Interviewer: An aspartate, met by lysine and tyrosine side chains from an antibody Fv, marks this site on a bacterial DUF2190 domain-containing protein.

The target is: MGPTTGCLEKSVKCTAAIATAFLIAKFGADDDTLSQATAATEPLIGIFQHTTSAAGEEIRVALDGISKVKLGGTVTRGDRLTSDANGKAVAIGAVAGTNYNSIGTALASGVADDIIPVHLCPSRPQG

The starting Fv is: VH: QVQLVQSGAEVKKPGASVKVSCKASGYTFTKHAIHWVRQAPGQRLEWMGWISPLNGNTKYSQKFQGRVTITRDTSASTAYMELSSLRSEDTAVYYCAGGGRKDRSDYALDYWGQGTLVTVSS VL: DIQMTQSPSTLSASVGDRVTITCRASQSINIALAWYQQKPGKAPKLLIYDASSLQSGVPSRFSGSGSGTEFTLTISSLQPDDFATYYCQQSSDAPYTFGQGTKVEIK

Here is the predicted structure of the unmutated complex.
């Protein structure tokens, strides 16, 4: 039941309910847990594939390949993406003195709350 | 020097429509959503909707769905909000607002227009 | 819709006082919360975004904290310029609702 060929997914425990599908994941405080990302500076690792209703539930996370992601702002195809406060994807700005972790590259344009394909390529743009 | 400059105050009768403009300058118009927020006298701020100037996509508060239309003219760097079937309770100051930094989401509103008073009276 | 409830509705304080305003969401919004200051006849001014991040040009006496459903705006030493109405706004889900406001008045 996985996505396209070449996508790596893993089941992990969430640290809190994940209310919306396709939010960006970061490492949780405990081993084997992931949390919804809340900032561009966090260690972004993948994209949650569905929802959960309580902490400790299993959730599938896409770690590479092409996944859908929910947007938090206006994105143009080809933009490098990072997380906003809601775990939604936003374009990385090249503002001096600011470090952002990237989750990957937008494969389509969209606006806040749209779901678009992203090529997962986690990296720190300044490094 | 991001600026959002709105059209002037309007007086309308119940049942009419009003169209308020919001001209943006000091940034690339297509990069950030324009929000519309209103405030009736003595009341809280009320989010009405937004538009992405890039593709014209909109999202509206359910309260205004069917009565509000948000549009843009990219060549004029201008967004518009039209509210139809006006009622006395639509008397309010109407603001356009947006974020100016690419590295933040479109939700935090750093720049606001000066506001447009729309008065609906019989 | 996510309801945002501020307390208190009105607060009387003197210059130099520490002022605390709270904002409660009807469901978790993580840190998707902004604080605005509004003076009569003026557009709101962004103070804090993402619950605790200080907007450029805002004095450091303003700070924000909280996550989930409970949030606080603190003014560490109230100044004459700080008498205004303060609003929180959530940005987790549309409609992006505001609290009812807290008016900070001179005692």
């Amino acid at each position: 039941m996985g996505p396209t060929t070449g996508c790596l997914e893993k089941s992990v425990k969430c640290t809190a309910a994940i209310a919306t599908a396709f939010l960006i994941a970061k490492f949780g405080a405990d081993d084997d847990t992931l949390s919804q990302a809340t900032a561009a500076t966090e260690p972004l690792i993948g994209i949650f594939q569905h929802t959960t209703s309580a902490a400790g539930e299993e959730i599938r996370v896409a770690l590479d390949g092409i996944s859908k992601v929910k947007l938090g702002g206006t994105v143009t195809r080809g933009d490098r993406l990072t997380s906003d406060a809601n775990g939604k994807a936003v374009a990385i700005g090249a503002v001096a003195g600011t470090n952002y972790n990237s989750i990957g590259t937008a494969l389509a344009s969209g606006v806040a709350d749209d779901i678009i394909p992203v090529h997962l390529c986690p990296s720190r743009p300044q490094g | 020097q991001v600026q959002l400059v709105q059209s002037g105050a309007e007086v309308k009768k119940p049942g009419a429509s009003v169209k308020v403009s919001c001209k943006a300058s000091g940034y690339t118009f297509t990069k950030h959503a324009i929000h519309w927020v209103r405030q009736a006298p003595g009341q809280r701020l009320e989010w009405m909707g937004w538009i992405s100037p890039l593709n014209g996509n909109t999202k509206y508060s359910q309260k205004f769905q069917g009565r509000v239309t948000i549009t843009r003219d990219t060549s004029a760097s201008t967004a518009y909000m039209e509210l139809s079937s006006l009622r006395s309770e639509d008397t309010a100051v109407y603001y356009c607002a947006g974020g100016g930094r690419k590295d933040r989401s479109d939700y935090a509103l750093d720049y606001w227009g000066q506001g447009t008073l729309v008065t609906v009276s019989s | 819709d996510i309801q945002m409830t501020q307390s208190p509705s009105t607060l009387s304080a003197s210059v130099g006082d520490r002022v605390t305003i709270t904002c409660r969401a009807s469901q978790s919004i993580n840190i998707a919360l902004a604080w605005y200051q509004q003076k009569p006849g003026k557009a709101p001014k962004l103070l804090i975004y993402d619950a605790s991040s200080l907007q450029s040009g805002v004095p450091s006496r303003f700070s924000g904290s909280g996550s989930g459903t409970e949030f606080t705006l603190t003014i560490s030493s109230l100044q004459p310029d700080d008498f205004a109405t303060y609003y929180c706004q959530q940005s987790s889900d549309a409609p992006y609702t505001f609290g009812q406001g807290t008016k900070v008045e001179i005692k």

Designer: That is target Asp113, with numbering running sequentially along each chain. All structures and outcomes here are model predictions, so experiments might show something different.

Interviewer: Call the best design so far the baseline. Does heavy-chain Lys102Tyr weaken or strengthen its grip?

Designer: It is predicted to weaken it. This CDR-H3 lysine has no steady target contact, yet the tyrosine variant has no reliable pose. The contacts don't explain why.

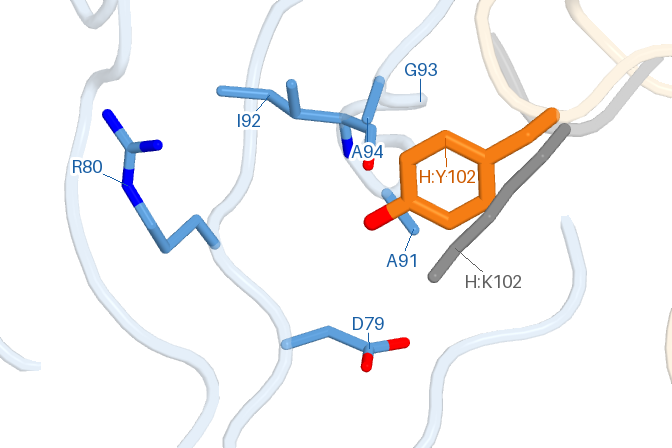
Heavy-chain Lys102Tyr is overlaid on the earlier pose near target Ala91 and Gly93, with the old side chain gray, the new orange and target residues blue. The close-ups each come from a single predicted structure, whose polar contacts are dashed; the text goes by what most predictions agree on, which may be fewer bonds.

Interviewer: True or false: heavy-chain Asp106Ala changes binding very little.

Designer: False; predicted binding deteriorates. This CDR-H3 aspartate rests against target Gly73 and hydrogen-bonds to Thr74, including its backbone. Alanine's side chain cannot hydrogen-bond, which may be why the pose becomes uncertain.

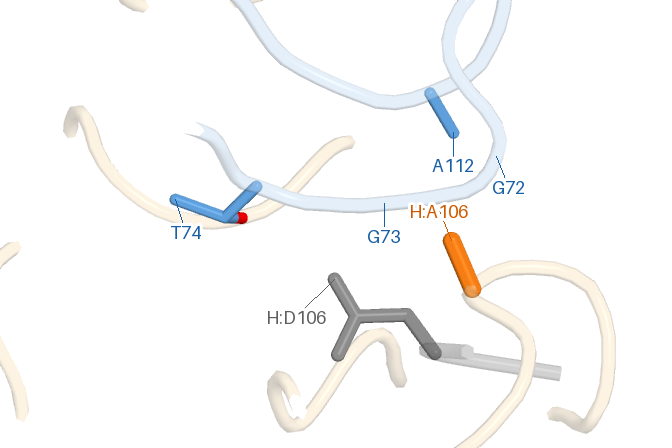
Heavy-chain Asp106Ala is shown with target Gly73 and Thr74.

Interviewer: Up, down or flat: binding after heavy-chain Asp106Ser?

Designer: Down, in the prediction, again without a dependable pose. Serine is polar, but may lack the reach or charge that suits target Thr74.

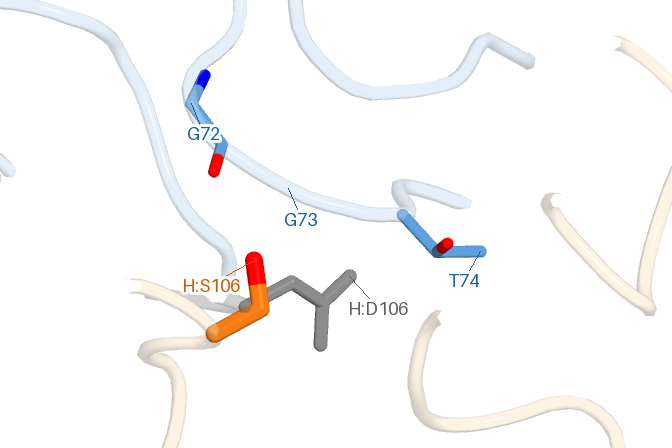
Heavy-chain Asp106Ser is overlaid on the earlier pose beside target Gly73 and Thr74.

Interviewer: Do heavy-chain Asn55Phe, Lys102Asn and Tyr107Glu together loosen or tighten the grip?

Designer: They loosen the modelled grip and leave the pose unresolved. In the baseline, Asn55 in CDR-H2 grazes target Val111, and Lys102 has no stable partner. Tyr107 in CDR-H3 lies against target Gly72 and Ala112 and hydrogen-bonds to Asp113. Glutamate could repel that aspartate, but no single mutation can be blamed.

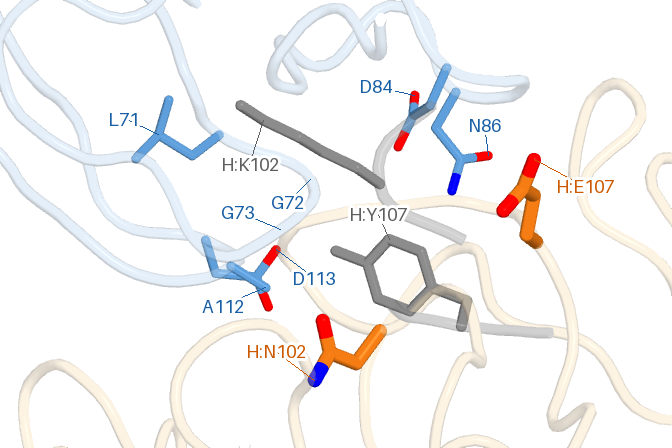
Heavy-chain Tyr107Glu and Lys102Asn are overlaid on the earlier pose with target Gly72, Ala112 and Asp113.

Interviewer: True or false: combining heavy-chain Asn55Ser, Ser105Gly and Tyr107Phe makes little difference.

Designer: False; computed binding worsens, and no clear pose emerges. Phenylalanine lacks the hydroxyl that bonds to target Asp113. Ser105 only brushes target Gly72, Asp84 and Val90, though glycine might slacken CDR-H3. Neither effect can be separated from replacing Asn55 beside target Val111.

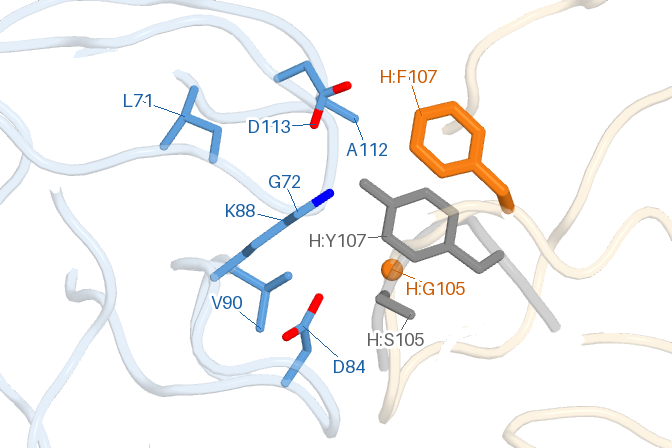
Heavy-chain Tyr107Phe and Ser105Gly appear with target Gly72, Asp84 and Asp113.

Interviewer: Is binding up, down or flat after light-chain Ser91Tyr?

Designer: Far up, by prediction, and this becomes the baseline. Both residues make a backbone hydrogen bond from CDR-L3 to target Asn86. The gains lie elsewhere: heavy-chain Leu54 and Asn55 settle against target Val111, and heavy-chain Ser105 hydrogen-bonds to target Asp84. The larger ring may adjust how the whole Fv sits.

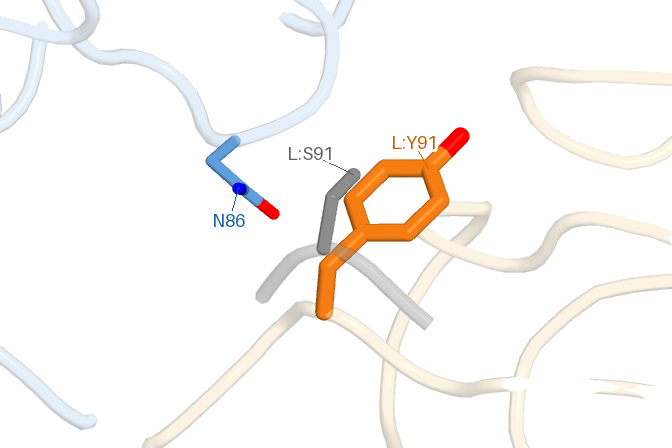
Light-chain Ser91Tyr is shown beside target Asn86.

Interviewer: Does light-chain Tyr96Ala weaken or strengthen that baseline's hold?

Designer: It greatly weakens the predicted hold. The CDR-L3 tyrosine hydrogen-bonds to target Asp113, whereas alanine makes no lasting contact. Heavy-chain Asn55 and Asn57 also leave target Val111, and heavy-chain Ser105 loses its bond to target Asp84. New contacts from heavy-chain Lys102 and Asp103 to target Ala91 apparently cannot compensate.

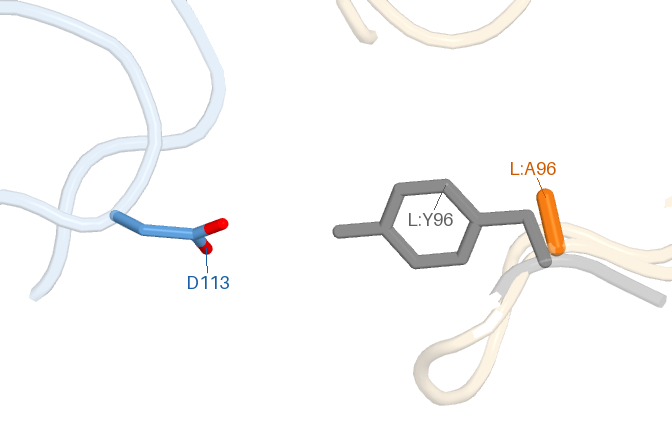
Light-chain Tyr96Ala is shown beside target Asp113.

Interviewer: True or false: heavy-chain Ser52Ala leaves binding much the same.

Designer: False; predicted binding improves, so alanine joins the baseline. Either residue at this CDR-H2 position touches target Val111. Dropping the hydroxyl plausibly makes a better match for valine's nonpolar side chain.

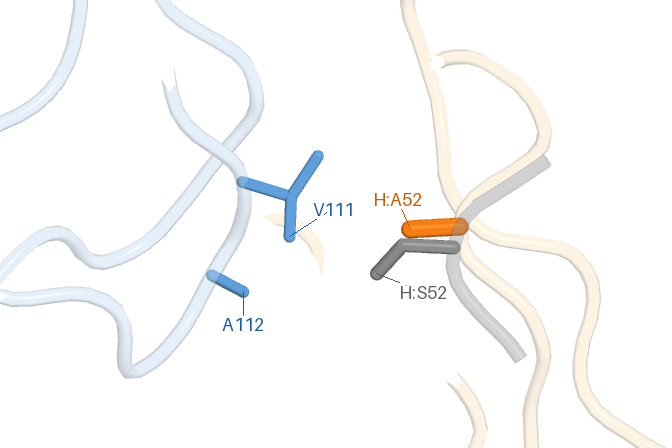
Heavy-chain Ser52Ala appears with target Val111 and Ala112.

Interviewer: Up, down or flat with heavy-chain Ile34Leu and Asp106Gly, plus light-chain Ile31Lys?

Designer: Far down, as modelled. Position 34 in CDR-H1 has no steady contact either way. Glycine keeps the backbone bond Asp106 now makes to target Gly72, but loses the packing against Gly73. Ile31 in CDR-L1 rests on target Thr38 and Ala85, while lysine only skims Ala85. Heavy-chain Trp50, Asn55 and Asn57 also lose their packing along target Val111 and Ala112. Each mutation's share is unknown.

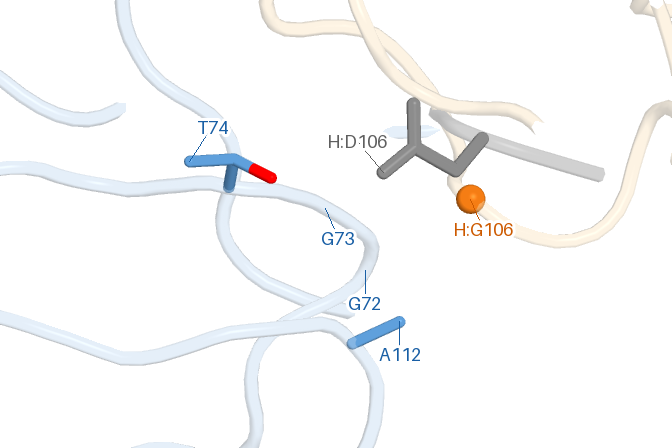
Heavy-chain Asp106Gly appears with target Gly72, Gly73 and Thr74.

Interviewer: Does heavy-chain Arg101Lys weaken or strengthen the grip?

Designer: Neither; the predicted grip is essentially unchanged. Both side chains are positive, and neither steadily engages the target from this CDR-H3 position. Arginine stays.

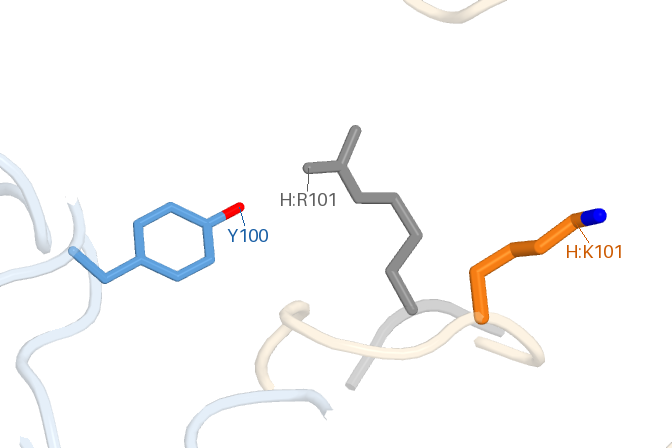
Heavy-chain Arg101Lys is shown with target Tyr100.

Interviewer: True or false: heavy-chain Asn57Lys changes binding very little.

Designer: True, in the prediction, so the baseline stands. Lysine keeps this CDR-H2 position's contact with target Val111, adding a hydrogen bond to the Ala112 backbone and a salt bridge to Asp114. The cost of shedding water and ordering a flexible side chain may cancel those gains.

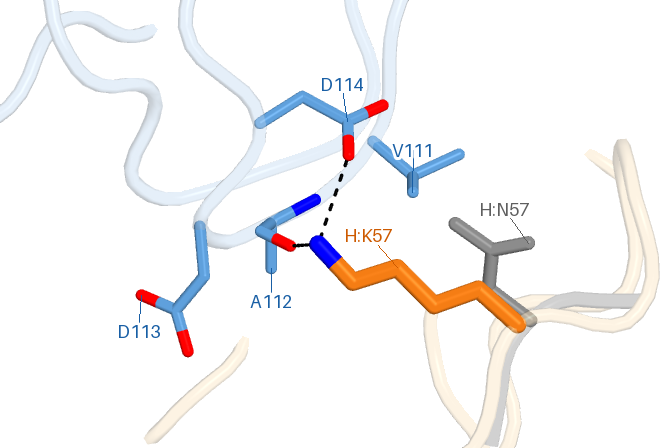
Heavy-chain Asn57Lys appears with target Val111, Ala112 and Asp114.

Interviewer: Up, down or flat after heavy-chain Leu54Asp?

Designer: Predicted binding goes sharply down. Leucine in CDR-H2 lies against target Val111, while the aspartate variant has no trustworthy pose. A charge probably suits that nonpolar contact poorly.

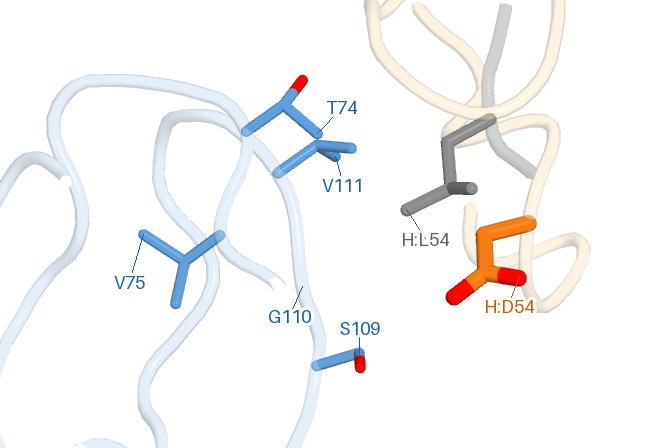
Heavy-chain Leu54Asp appears with target Ser109, Gly110 and Val111.

Interviewer: Does heavy-chain Asn55Asp loosen or tighten the hold?

Designer: It loosens the computed hold greatly. Asparagine sits against target Val111, but with aspartate the pose is uncertain. Their shapes are similar, so charge is the likely cause, perhaps through repulsion from target Asp114.

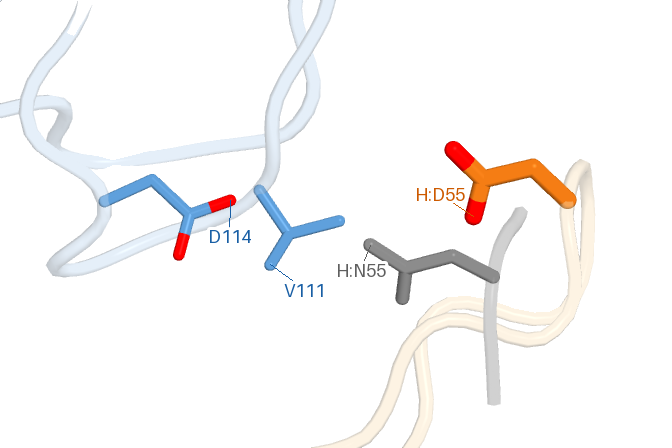
Heavy-chain Asn55Asp is shown with target Val111 and Asp114.

Interviewer: True or false: heavy-chain Asp106Gln hardly affects binding.

Designer: False; predicted binding deteriorates severely. Glutamine still touches target Gly73 but loses the backbone bond to Gly72, and heavy-chain Tyr107 loses its packing against target Lys88. Alongside the other replacements here, this suggests the loop needs aspartate's particular size and charge.

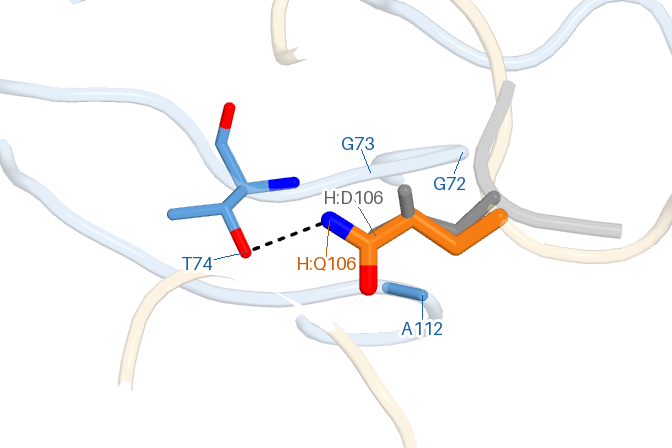
Heavy-chain Asp106Gln appears with target Gly72 and Gly73.

Interviewer: Up, down or flat with heavy-chain Asn55His?

Designer: Steeply down, by prediction. Histidine gives up asparagine's contact with target Val111 and merely grazes Ser109, while light-chain Ile31 comes off target Thr38. The ring may fit poorly where a compact, neutral amide sits well.

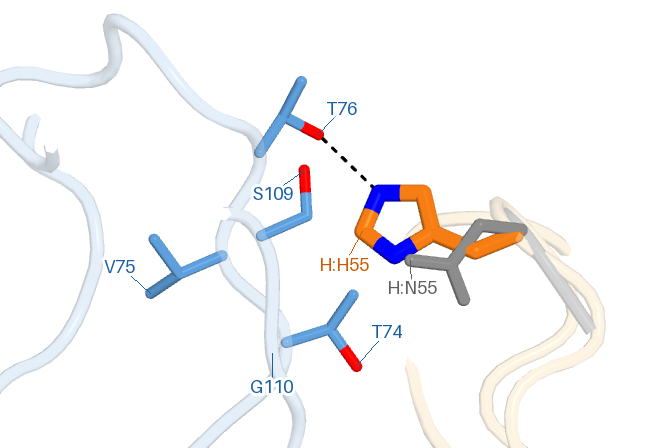
Heavy-chain Asn55His is shown near target Ser109 and Gly110, with the old binder overlaid on the new pose.

Interviewer: Do heavy-chain Ala33Leu, Asn57Lys and Lys102Arg together weaken or strengthen the grip?

Designer: They strengthen the predicted grip, and all are kept. Leucine in CDR-H1 reaches target Ala112, where alanine had no steady contact. Lys57 again holds target Val111 and adds bonds to Ala112 and Asp114. Position 102 shifts from brushing target Gly93 to brushing Val90 and Ala91, and heavy-chain Tyr107 gains packing against target Ala112. Since Asn57Lys alone is neutral, leucine is a tempting explanation, but no trial isolates it.

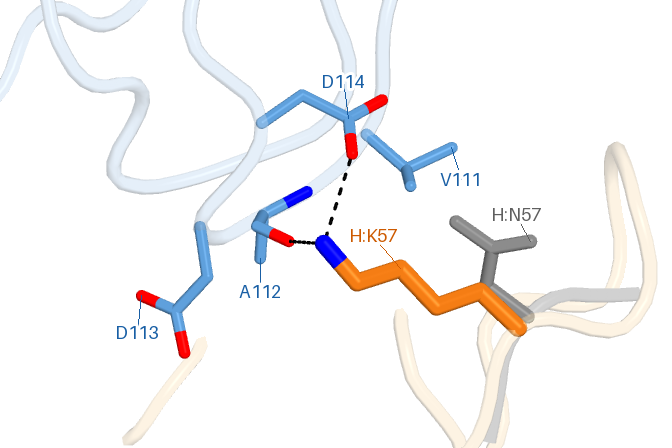
Heavy-chain Asn57Lys is shown with target Val111, Ala112, Asp113 and Asp114.

Interviewer: Which design is best overall?

Designer: The one carrying light-chain Ser91Tyr with heavy-chain Ala33Leu, Ser52Ala, Asn57Lys and Lys102Arg. It is predicted to bind far better than the start, with a confidently modelled interface.

Its sequence is: VH: QVQLVQSGAEVKKPGASVKVSCKASGYTFTKHLIHWVRQAPGQRLEWMGWIAPLNGKTKYSQKFQGRVTITRDTSASTAYMELSSLRSEDTAVYYCAGGGRRDRSDYALDYWGQGTLVTVSS VL: DIQMTQSPSTLSASVGDRVTITCRASQSINIALAWYQQKPGKAPKLLIYDASSLQSGVPSRFSGSGSGTEFTLTISSLQPDDFATYYCQQYSDAPYTFGQGTKVEIK

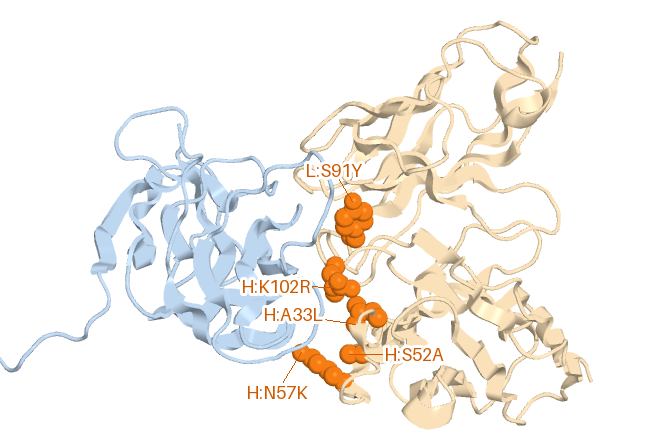
The final complex shows the target in pale blue and the binder in pale orange, with side chains that differ from the start as orange spheres.

Interviewer: What does this target want from a binder?

Designer: The predictions favor close, largely nonpolar cover over target Val111 and Ala112, supplied by heavy-chain Leu33, Trp50, Ala52 and Leu54, with a neutral asparagine at 55. Target Asp113 suits hydrogen-bond donors and positive charge, here heavy-chain Tyr107 and Lys59. Heavy-chain Lys57 pairs with target Asp114, though it brings no clear gain alone.

They also favor heavy-chain Asp106 beside target Gly72, and the final pose has heavy-chain Ser105 bonding to target Asp84 and heavy-chain Asp103 to target Tyr100. On the light chain, Ile31 covers target Thr38 and Ala85, and tyrosine is preferred at 91 and 96, although Tyr96 is not among the final contacts.

They disfavor negative charge at heavy-chain 54 or 55, histidine at 55, tyrosine at 102, replacing Asp106, and trimming light-chain Tyr96 to alanine.